# Shaping a minibinder against a gammaproteobacterial cytoplasmic protein

The target is a cytoplasmic protein from Gammaproteobacteria, or possibly one domain of it.

Target sequence: MNRFFNELIDTHVKIEDWIGQGKGDLEALLSRFDRNFTMISINGHKLDYLTLEAFFQNNCGTKDGIKIVMDKMEILAEWSQGALVSYVERQILPHNIETLRHSTVLLTLEGDEVLWRHLHETPASE

Starting binder sequence: QSESKMTQEAKAFVKFVSDLLDKNPDLSKEEINQMIRKAAYFLDYFDILAASGKFSDEEKKLKEQLKEILERLVERR

The two are predicted to dock like this:
């Protein structure tokens, strides 16, 4: 089983638990991200680690009933210290309110740990 | 004053959907779902904006308006 695919799935399960049910350990969730993490959100807004931390702090249990579904994970490039991975993320809220996004993530290795270094999201259509 | 393009687009969207729903036209389920998805994308933007510390009182009101039209859209579906 691919360690990078496992990291994507595991992190999204923890995000779902945190934003959906207010469950889990925020420190453990944040430890998956490099302190230099950056992201381009689906609307083109750039954010960093501190903004991500504030987002999770603001959104403990605020998205009750959310399901996050991962699909079409693909290794675009891989080397000894990391990988570039693409995937599709479907977010489903109650009353079948759905969003879909194409994501590309740079994952790096620090010892045995996989860290999220940079994430780029765009809106997707079916 | 120094309003982002995303905030301007969200304003136009809220006005468009509110006016459309007030006219109560026949809307397909597909049309309603497209508007729901767009509202959800705008709400995601405002959650990120709030985390960045640049969330104005006007943008707070706009976020609440987005939630309101989302509820109206779900009821129509």
């Amino acid at each position: 089983m691919n360690r990078f695919f496992n990291e994507l799935i595991d992190t999204h399960v923890k995000i779902e638990d945190w934003i959906g049910q207010g469950k889990g350990d925020l420190e453990a969730l944040l430890s998956r991200f490099d302190r230099n993490f950056t992201m381009i959100s689906i609307n083109g807004h750039k954010l960093d680690y501190l903004t991500l931390e504030a987002f999770f702090q603001n959104n403990c249990g605020t998205k009750d009933g959310i399901k996050i579904v991962m699909d079409k994970m693909e290794i675009l490039a891989e080397w000894s210290q990391g990988a570039l991975v693409s995937y599709v993320e479907r977010q489903i809220l109650p009353h079948n309110i759905e969003t879909l996004r194409h994501s590309t993530v740079l994952l790096t290795l620090e010892g045995d740990e996989v860290l999220w270094r940079h994430l780029h999201e765009t809106p997707a259509s079916e | 004053q120094s309003e982002s393009k995303m905030t301007q687009e969200a304003k136009a969207f809220v006005k468009f959907v509110s006016d459309l729903l007030d006219k109560n036209p026949d809307l397909s389920k597909e049309e309603i779902n497209q508007m729901i998805r767009k509202a959800a994308y705008f709400l995601d933007y405002f959650d990120i904006l709030a985390a960045s510390g640049k969330f104005s009182d006007e943008e707070k009101k706009l976020k609440e308006q987005l939630k309101e039209i989302l509820e109206r859209l779900v009821e129509r579906r």

Every structure and every effect on binding described here is predicted by computation, not measured.

## The binder's second helix and its neighbors

Round 1 makes the mutation Y41T in the starting design, which is the first template, meaning the best design so far. Y41, on the binder's second helix, rests against target I42, T99 and P123 and hydrogen-bonds to the backbone of target L100. The modelled interface deteriorates sharply. T41 makes only a backbone hydrogen bond to target N43, probably because threonine is too short to reach the surface the ring covers.

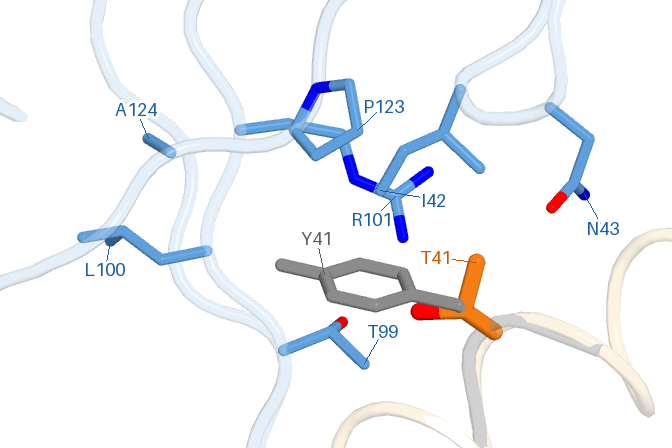
Binder Y41T near target I42, T99, L100 and P123, with the old side chain gray, the new one orange and target residues blue. Dashes in these pictures mark polar contacts in a single prediction; the description keeps to bonds found in a majority of the models.

Round 2 replaces the same tyrosine with a smaller ring, Y41H. Again there is a large deterioration in the modelled interface. H41 still touches target I42 and T99, and its backbone bonds to N43, but it reaches neither P123 nor L100. A ring alone appears insufficient, perhaps because histidine is shorter and more polar than tyrosine.

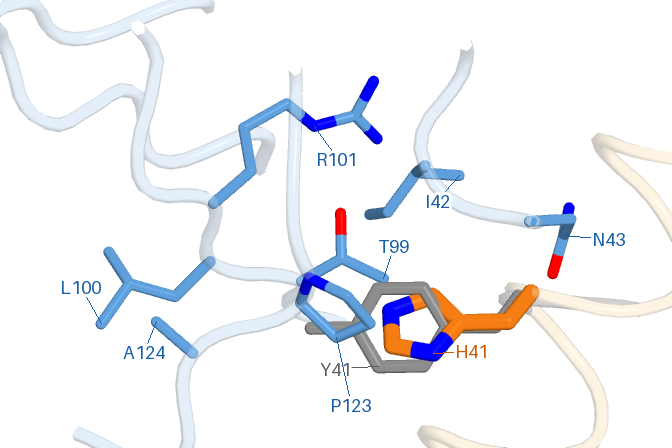
Binder Y41H among target I42, N43, T99 and P123.

Round 3 tries I48M+L70V. Binder I48 lies against target H45 and L47, while L70, on the binder's third helix, meets target I97. The modelled interface deteriorates. M48 keeps target L47 but trades H45 for F55, V70 only grazes I97, and binder R37 comes near the similarly charged target R90. Looser packing or charge repulsion could be responsible, and the two mutations cannot be judged separately.

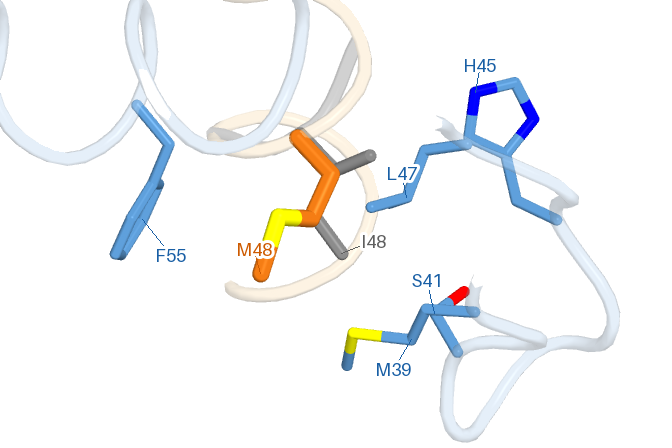
Binder I48M beside target H45, L47 and F55.

Round 4 combines I36Y+A50N on the second helix, where I36 contacts target I97 and A50 just brushes target N58. With this pair, the modelled interface deteriorates. Y36 keeps I97 and adds target L93, while N50 remains marginal. Binder R37 and R77 gain some packing, but binder Y41 leaves target T99, L100 and P123 for N43. The added bulk may shift how the helix sits, so a local gain in contact need not help the whole.

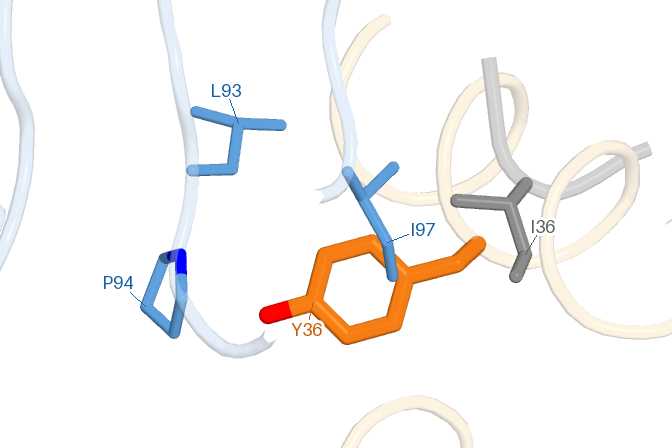
Binder I36Y with target L93, P94 and I97.

Round 5 introduces M6I+A51V. M6, on the binder's first helix, touches target N43, and binder A51 sits against A54 and F55 of a target helix. The modelled interface deteriorates so severely that the binder cannot be placed reliably. There are no new contacts to read. One possibility is that valine crowds a spot suited to alanine, though M6I may also contribute.

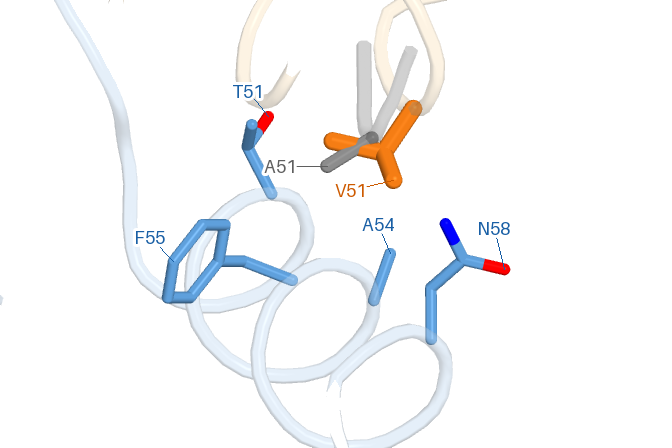
Binder A51V facing target T51, A54, F55 and N58.

Round 6 changes only the methionine beside target N43, with M6L. The modelled interface holds steady, and the template keeps M6. Leucine makes the same contact with N43, which suggests that another nonpolar side chain of similar size can do this job.

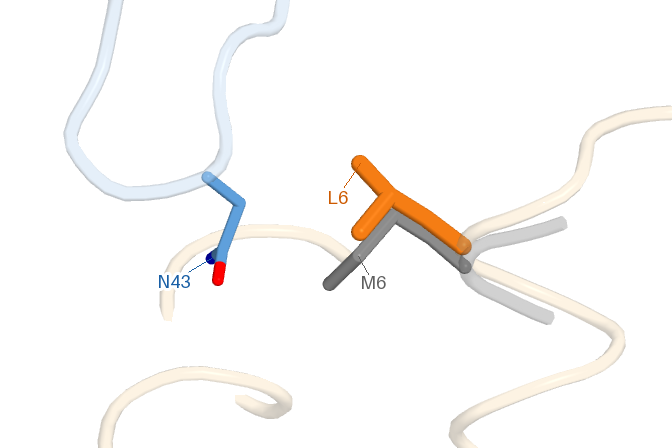
Binder M6L next to target N43.

Round 7, L70F, enlarges the third-helix leucine that meets target I97. The result is a deterioration of the modelled interface. F70 finds no stable partner, binder R37 and R77 settle against target T99 and I97 respectively, and binder Y41 shifts as it does in round 4. The rigid ring may fit poorly in leucine's place and disturb the helices around it.

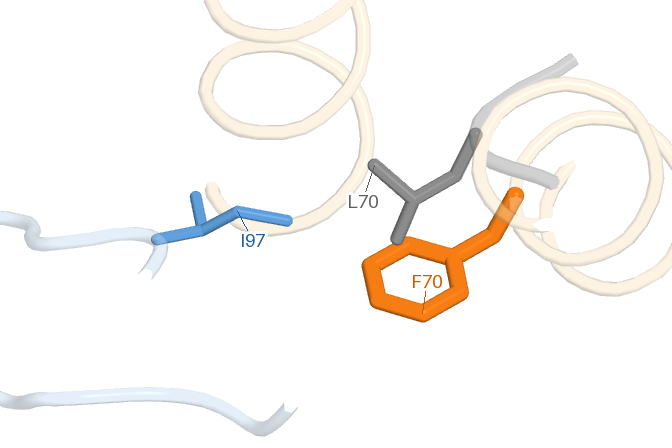
Binder L70F and target I97.

## The salt bridges and the surrounding surface

Round 8 makes D44E, lengthening a second-helix aspartate that forms a salt bridge with target R101. The modelled interface improves, and this design becomes the template. E44 keeps the bridge and also leans on target I42, while binder R77 gains contact with target N96. The extra methylene probably supplies reach and a little nonpolar packing, apparently enough to outweigh the nearby negative charge of target E121.

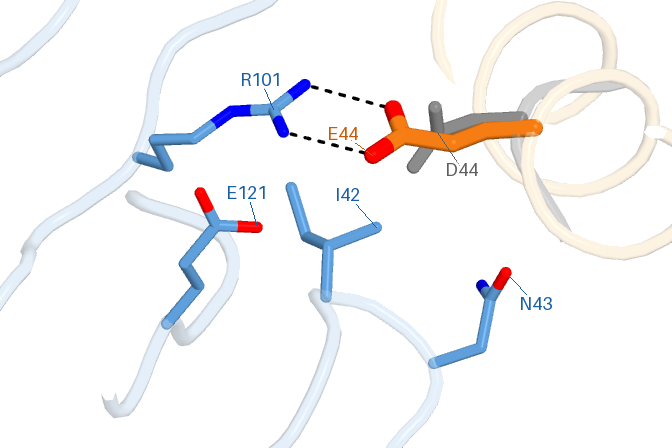
Binder D44E among target I42, R101 and E121.

Round 9 removes a hydroxyl with S52A, at a second-helix position that only skims target T51. The modelled interface is essentially unchanged, so the template retains serine. Alanine skims T51 just as lightly, implying that the hydroxyl contributes little.

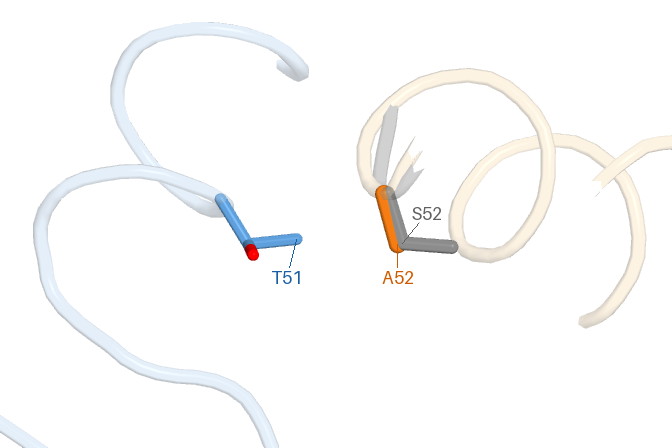
Binder S52A beside target T51.

Round 10 pairs D47L+R77E. Binder D47 lies against target F55 and forms a salt bridge with K63. R77, the binder's terminal residue, touches target N96 and hydrogen-bonds to the backbone of H95 and N96. A severe deterioration of the modelled interface follows, leaving no trustworthy arrangement of the complex. Leucine cannot form a salt bridge, and a charged glutamate side chain cannot donate hydrogen bonds to backbone carbonyls, so either change could be the cause.

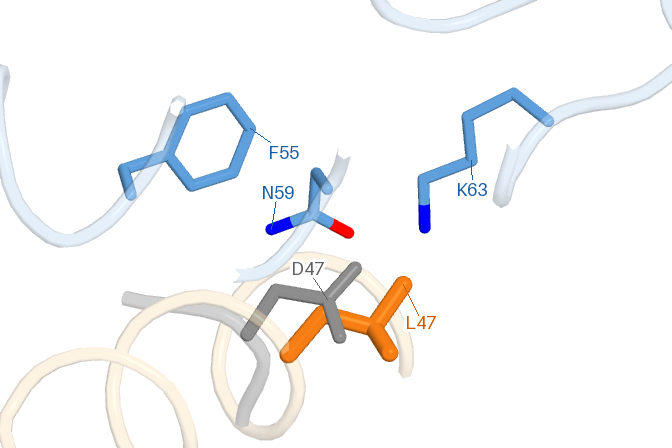
Binder D47L, laid onto the earlier design's pose, near target F55, N59 and K63.

Round 11 alters only the arginine that bonds to target H95 and N96, with R77L. Here the modelled interface deteriorates. L77 loses the hydrogen bonds and scarcely reaches H95. The exposed backbone in this part of the target seems to favor a hydrogen-bond donor, which leucine's side chain lacks.

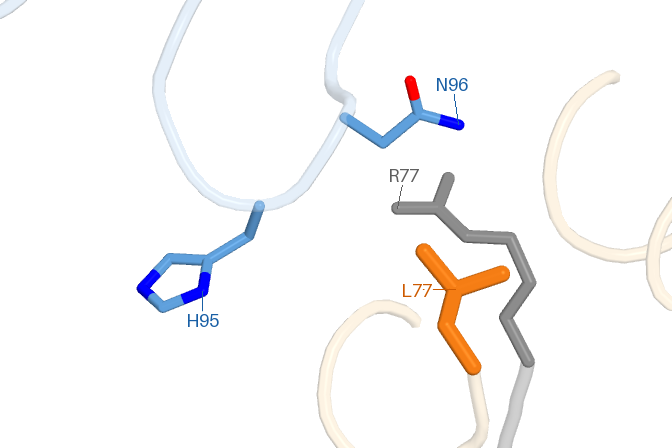
Binder R77L with target H95 and N96.

## The aromatic site and the binder's ends

Round 12 tests Y41D+K61R. In this template Y41 covers target I42, T99 and P123 and hydrogen-bonds with N43 and L100, whereas K61, on the binder's third helix, has no lasting target contact. The modelled interface deteriorates greatly. D41 only brushes target N43 and T99, and R61 remains unengaged. Losing the ring is the likelier cause given rounds 1 and 2, although this pair does not isolate it.

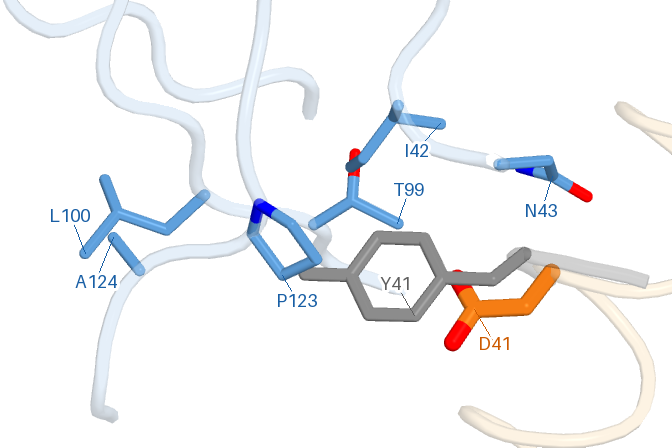
Binder Y41D near target I42, N43, T99 and P123.

Round 13, Y41W+V74I, changes that tyrosine along with a third-helix valine resting on target H95 and I97. The modelled interface stays about level, and neither mutation is carried forward. W41 spreads across target I42, T99, L100, R101 and P123, and I74 keeps valine's partners. Elsewhere, binder I48 gains target F55, while binder Y45 and R77 lose their packing against target H45 and N96. A large aromatic seems acceptable at position 41, though broader contact brings no net gain in this pair.

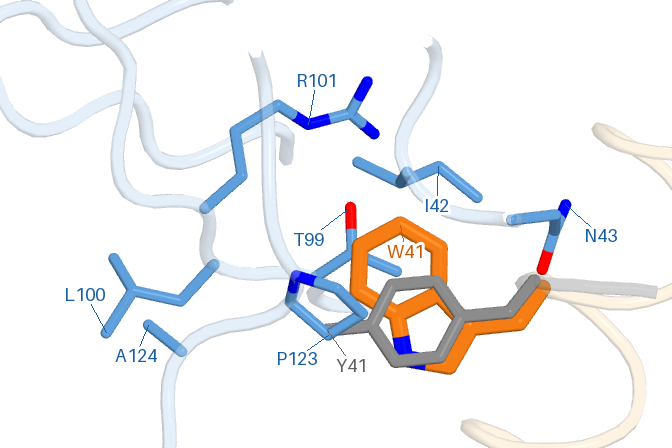
Binder Y41W with target I42, T99, L100, R101 and P123.

Round 14 makes K5P in the first helix, replacing a lysine with no regular partner on the target. Little changes in the modelled interface, and the template stands. P5 is equally uninvolved, although binder Y45 loses touch with target H45. Proline often disrupts helices, but it is probably tolerated this close to the start of one.

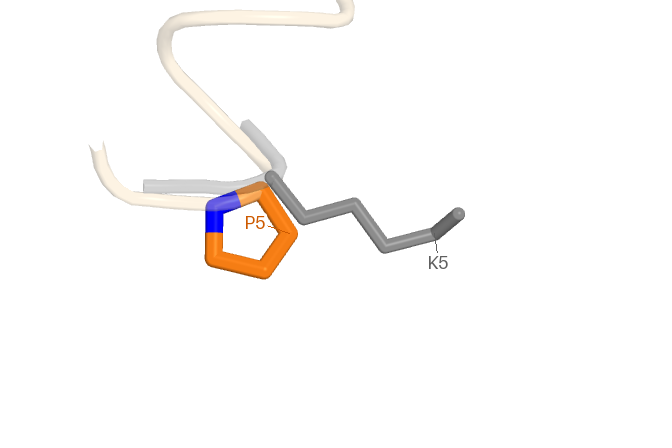
Binder K5P, with no target residue close enough to draw.

Round 15 uses V74Q to put a polar side chain where valine meets target H95 and I97. The modelled interface deteriorates. Q74 still touches H95 and adds a hydrogen bond to its backbone, but loses I97. Both valine and isoleucine keep that nonpolar contact, and the new bond, which competes with water, may not repay its loss.

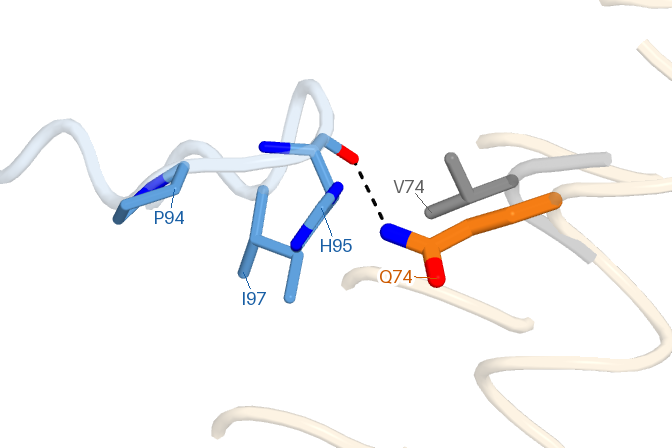
Binder V74Q beside target P94, H95 and I97.

Round 16 returns to the arginine that bonds to the backbone of target H95 and N96, with R77Q. This leaves the modelled interface much as it is, and arginine stays in the template. Q77 gives up N96 but preserves the bond to H95. Set beside R77L, this suggests that hydrogen bonding matters more here than positive charge.

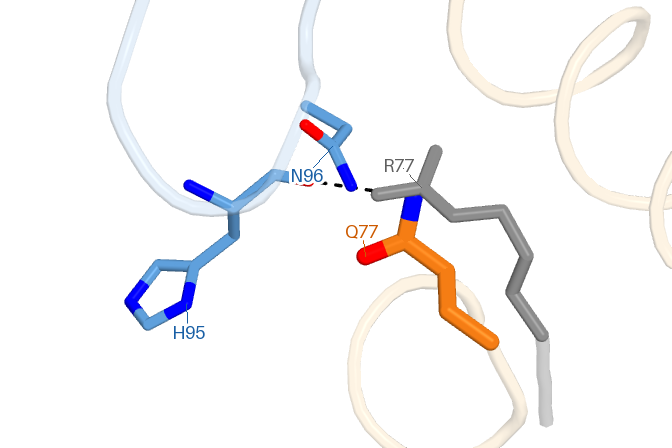
Binder R77Q next to target H95 and N96.

## Along the second helix and into the loop

Round 17 applies D47E+S52D. Binder D47 pairs with target K63 and touches F55, and binder S52 grazes target T51. Overall, the modelled interface neither improves nor deteriorates, and the template is kept. E47 holds the salt bridge but loses F55, while D52 rests against T51 and hydrogen-bonds to it. The gain and loss may cancel, or both may be minor.

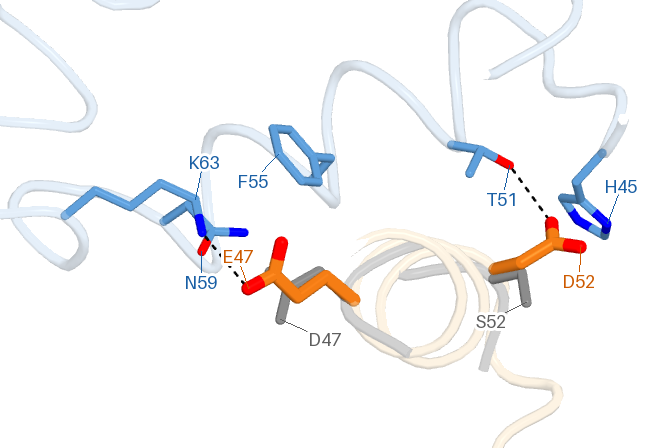
Binder D47E+S52D with target T51, F55 and K63.

Round 18 brings in A40L+K54E. Binder A40, on the second helix, hardly reaches target T99, and K54, in the following loop, makes no consistent contact. The modelled interface improves, and both mutations join D44E in the template. L40 lies against target L93, and E54 lightly touches target H45. Burying leucine against leucine is a plausible source of the gain, but the charge reversal cannot be excluded.

Other contacts move too. Binder Y41 gives up target T99 and L100 and settles against N43, and binder R77 takes over from L70 at target I97. Because a similar Y41 shift accompanies deterioration in rounds 4 and 7, that shift alone does not explain those outcomes.

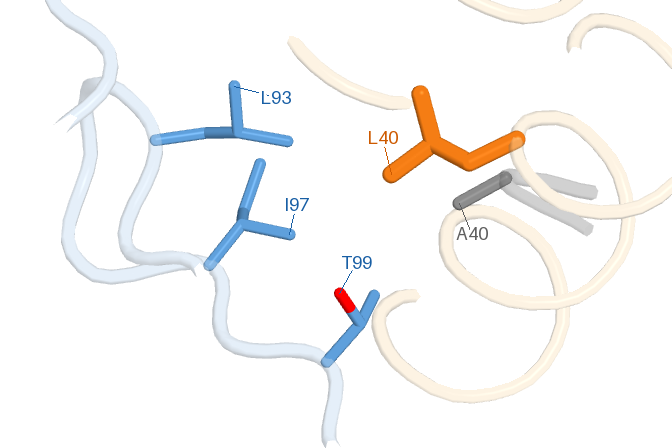
Binder A40L among target L93, I97 and T99.

Round 19 makes M6P+N33R. Binder M6 touches target N43, while N33, on the second helix, has no stable target partner. Relative to the new template, the modelled interface deteriorates. Neither P6 nor R33 engages the target, and binder R77 loses target I97. Since M6L keeps the N43 contact and is tolerated, losing it may matter, but helix distortion or N33R could also be responsible.

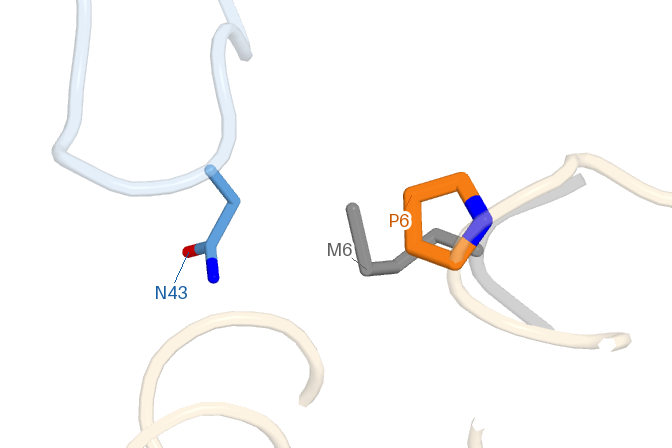
Binder M6P near target N43.

## What the target wants from a binder

The best design overall is the template from round 18, carrying A40L+D44E+K54E. Its modelled interface is greatly improved over the start and is predicted with confidence.

Final binder sequence: QSESKMTQEAKAFVKFVSDLLDKNPDLSKEEINQMIRKALYFLEYFDILAASGEFSDEEKKLKEQLKEILERLVERR

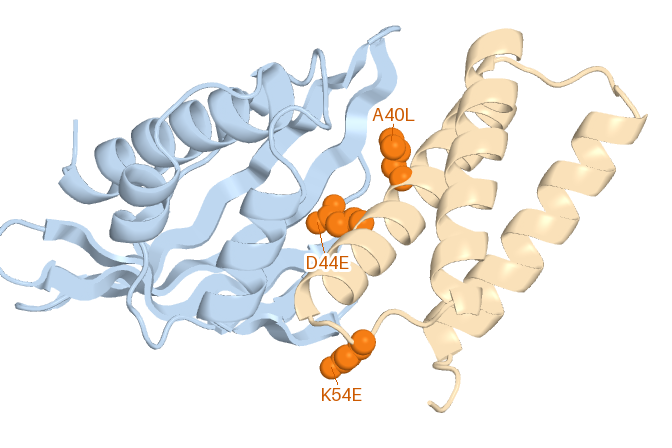
The whole final complex, with the target pale blue, the binder pale orange and side chains that differ from the start as orange spheres.

The predictions favor an interface carried mainly by the binder's second helix. Position 41 calls for a large aromatic near target I42, with tyrosine retained and tryptophan tolerated alongside V74I. Glutamate is preferred to aspartate at 44, opposite target R101, while either acid appears workable at 47, opposite target K63. Nonpolar side chains surround these: binder I36 and L40 meet target I97 and L93, binder I48 meets target H45 and L47, and the small binder A51 meets target A54 and F55. Support for L40 comes only in combination with E54.

At the edges, the predictions favor methionine or leucine at binder position 6, a branched nonpolar residue at 74, and a hydrogen-bond donor such as arginine or glutamine at 77 for the backbone of target H95. They disfavor smaller polar residues at 41, phenylalanine at 70, glutamine at 74 and leucine at 77. Removing the acid at 47, enlarging 36 or 51, and placing proline at 6 also look risky, although each of those warnings rests on paired mutations.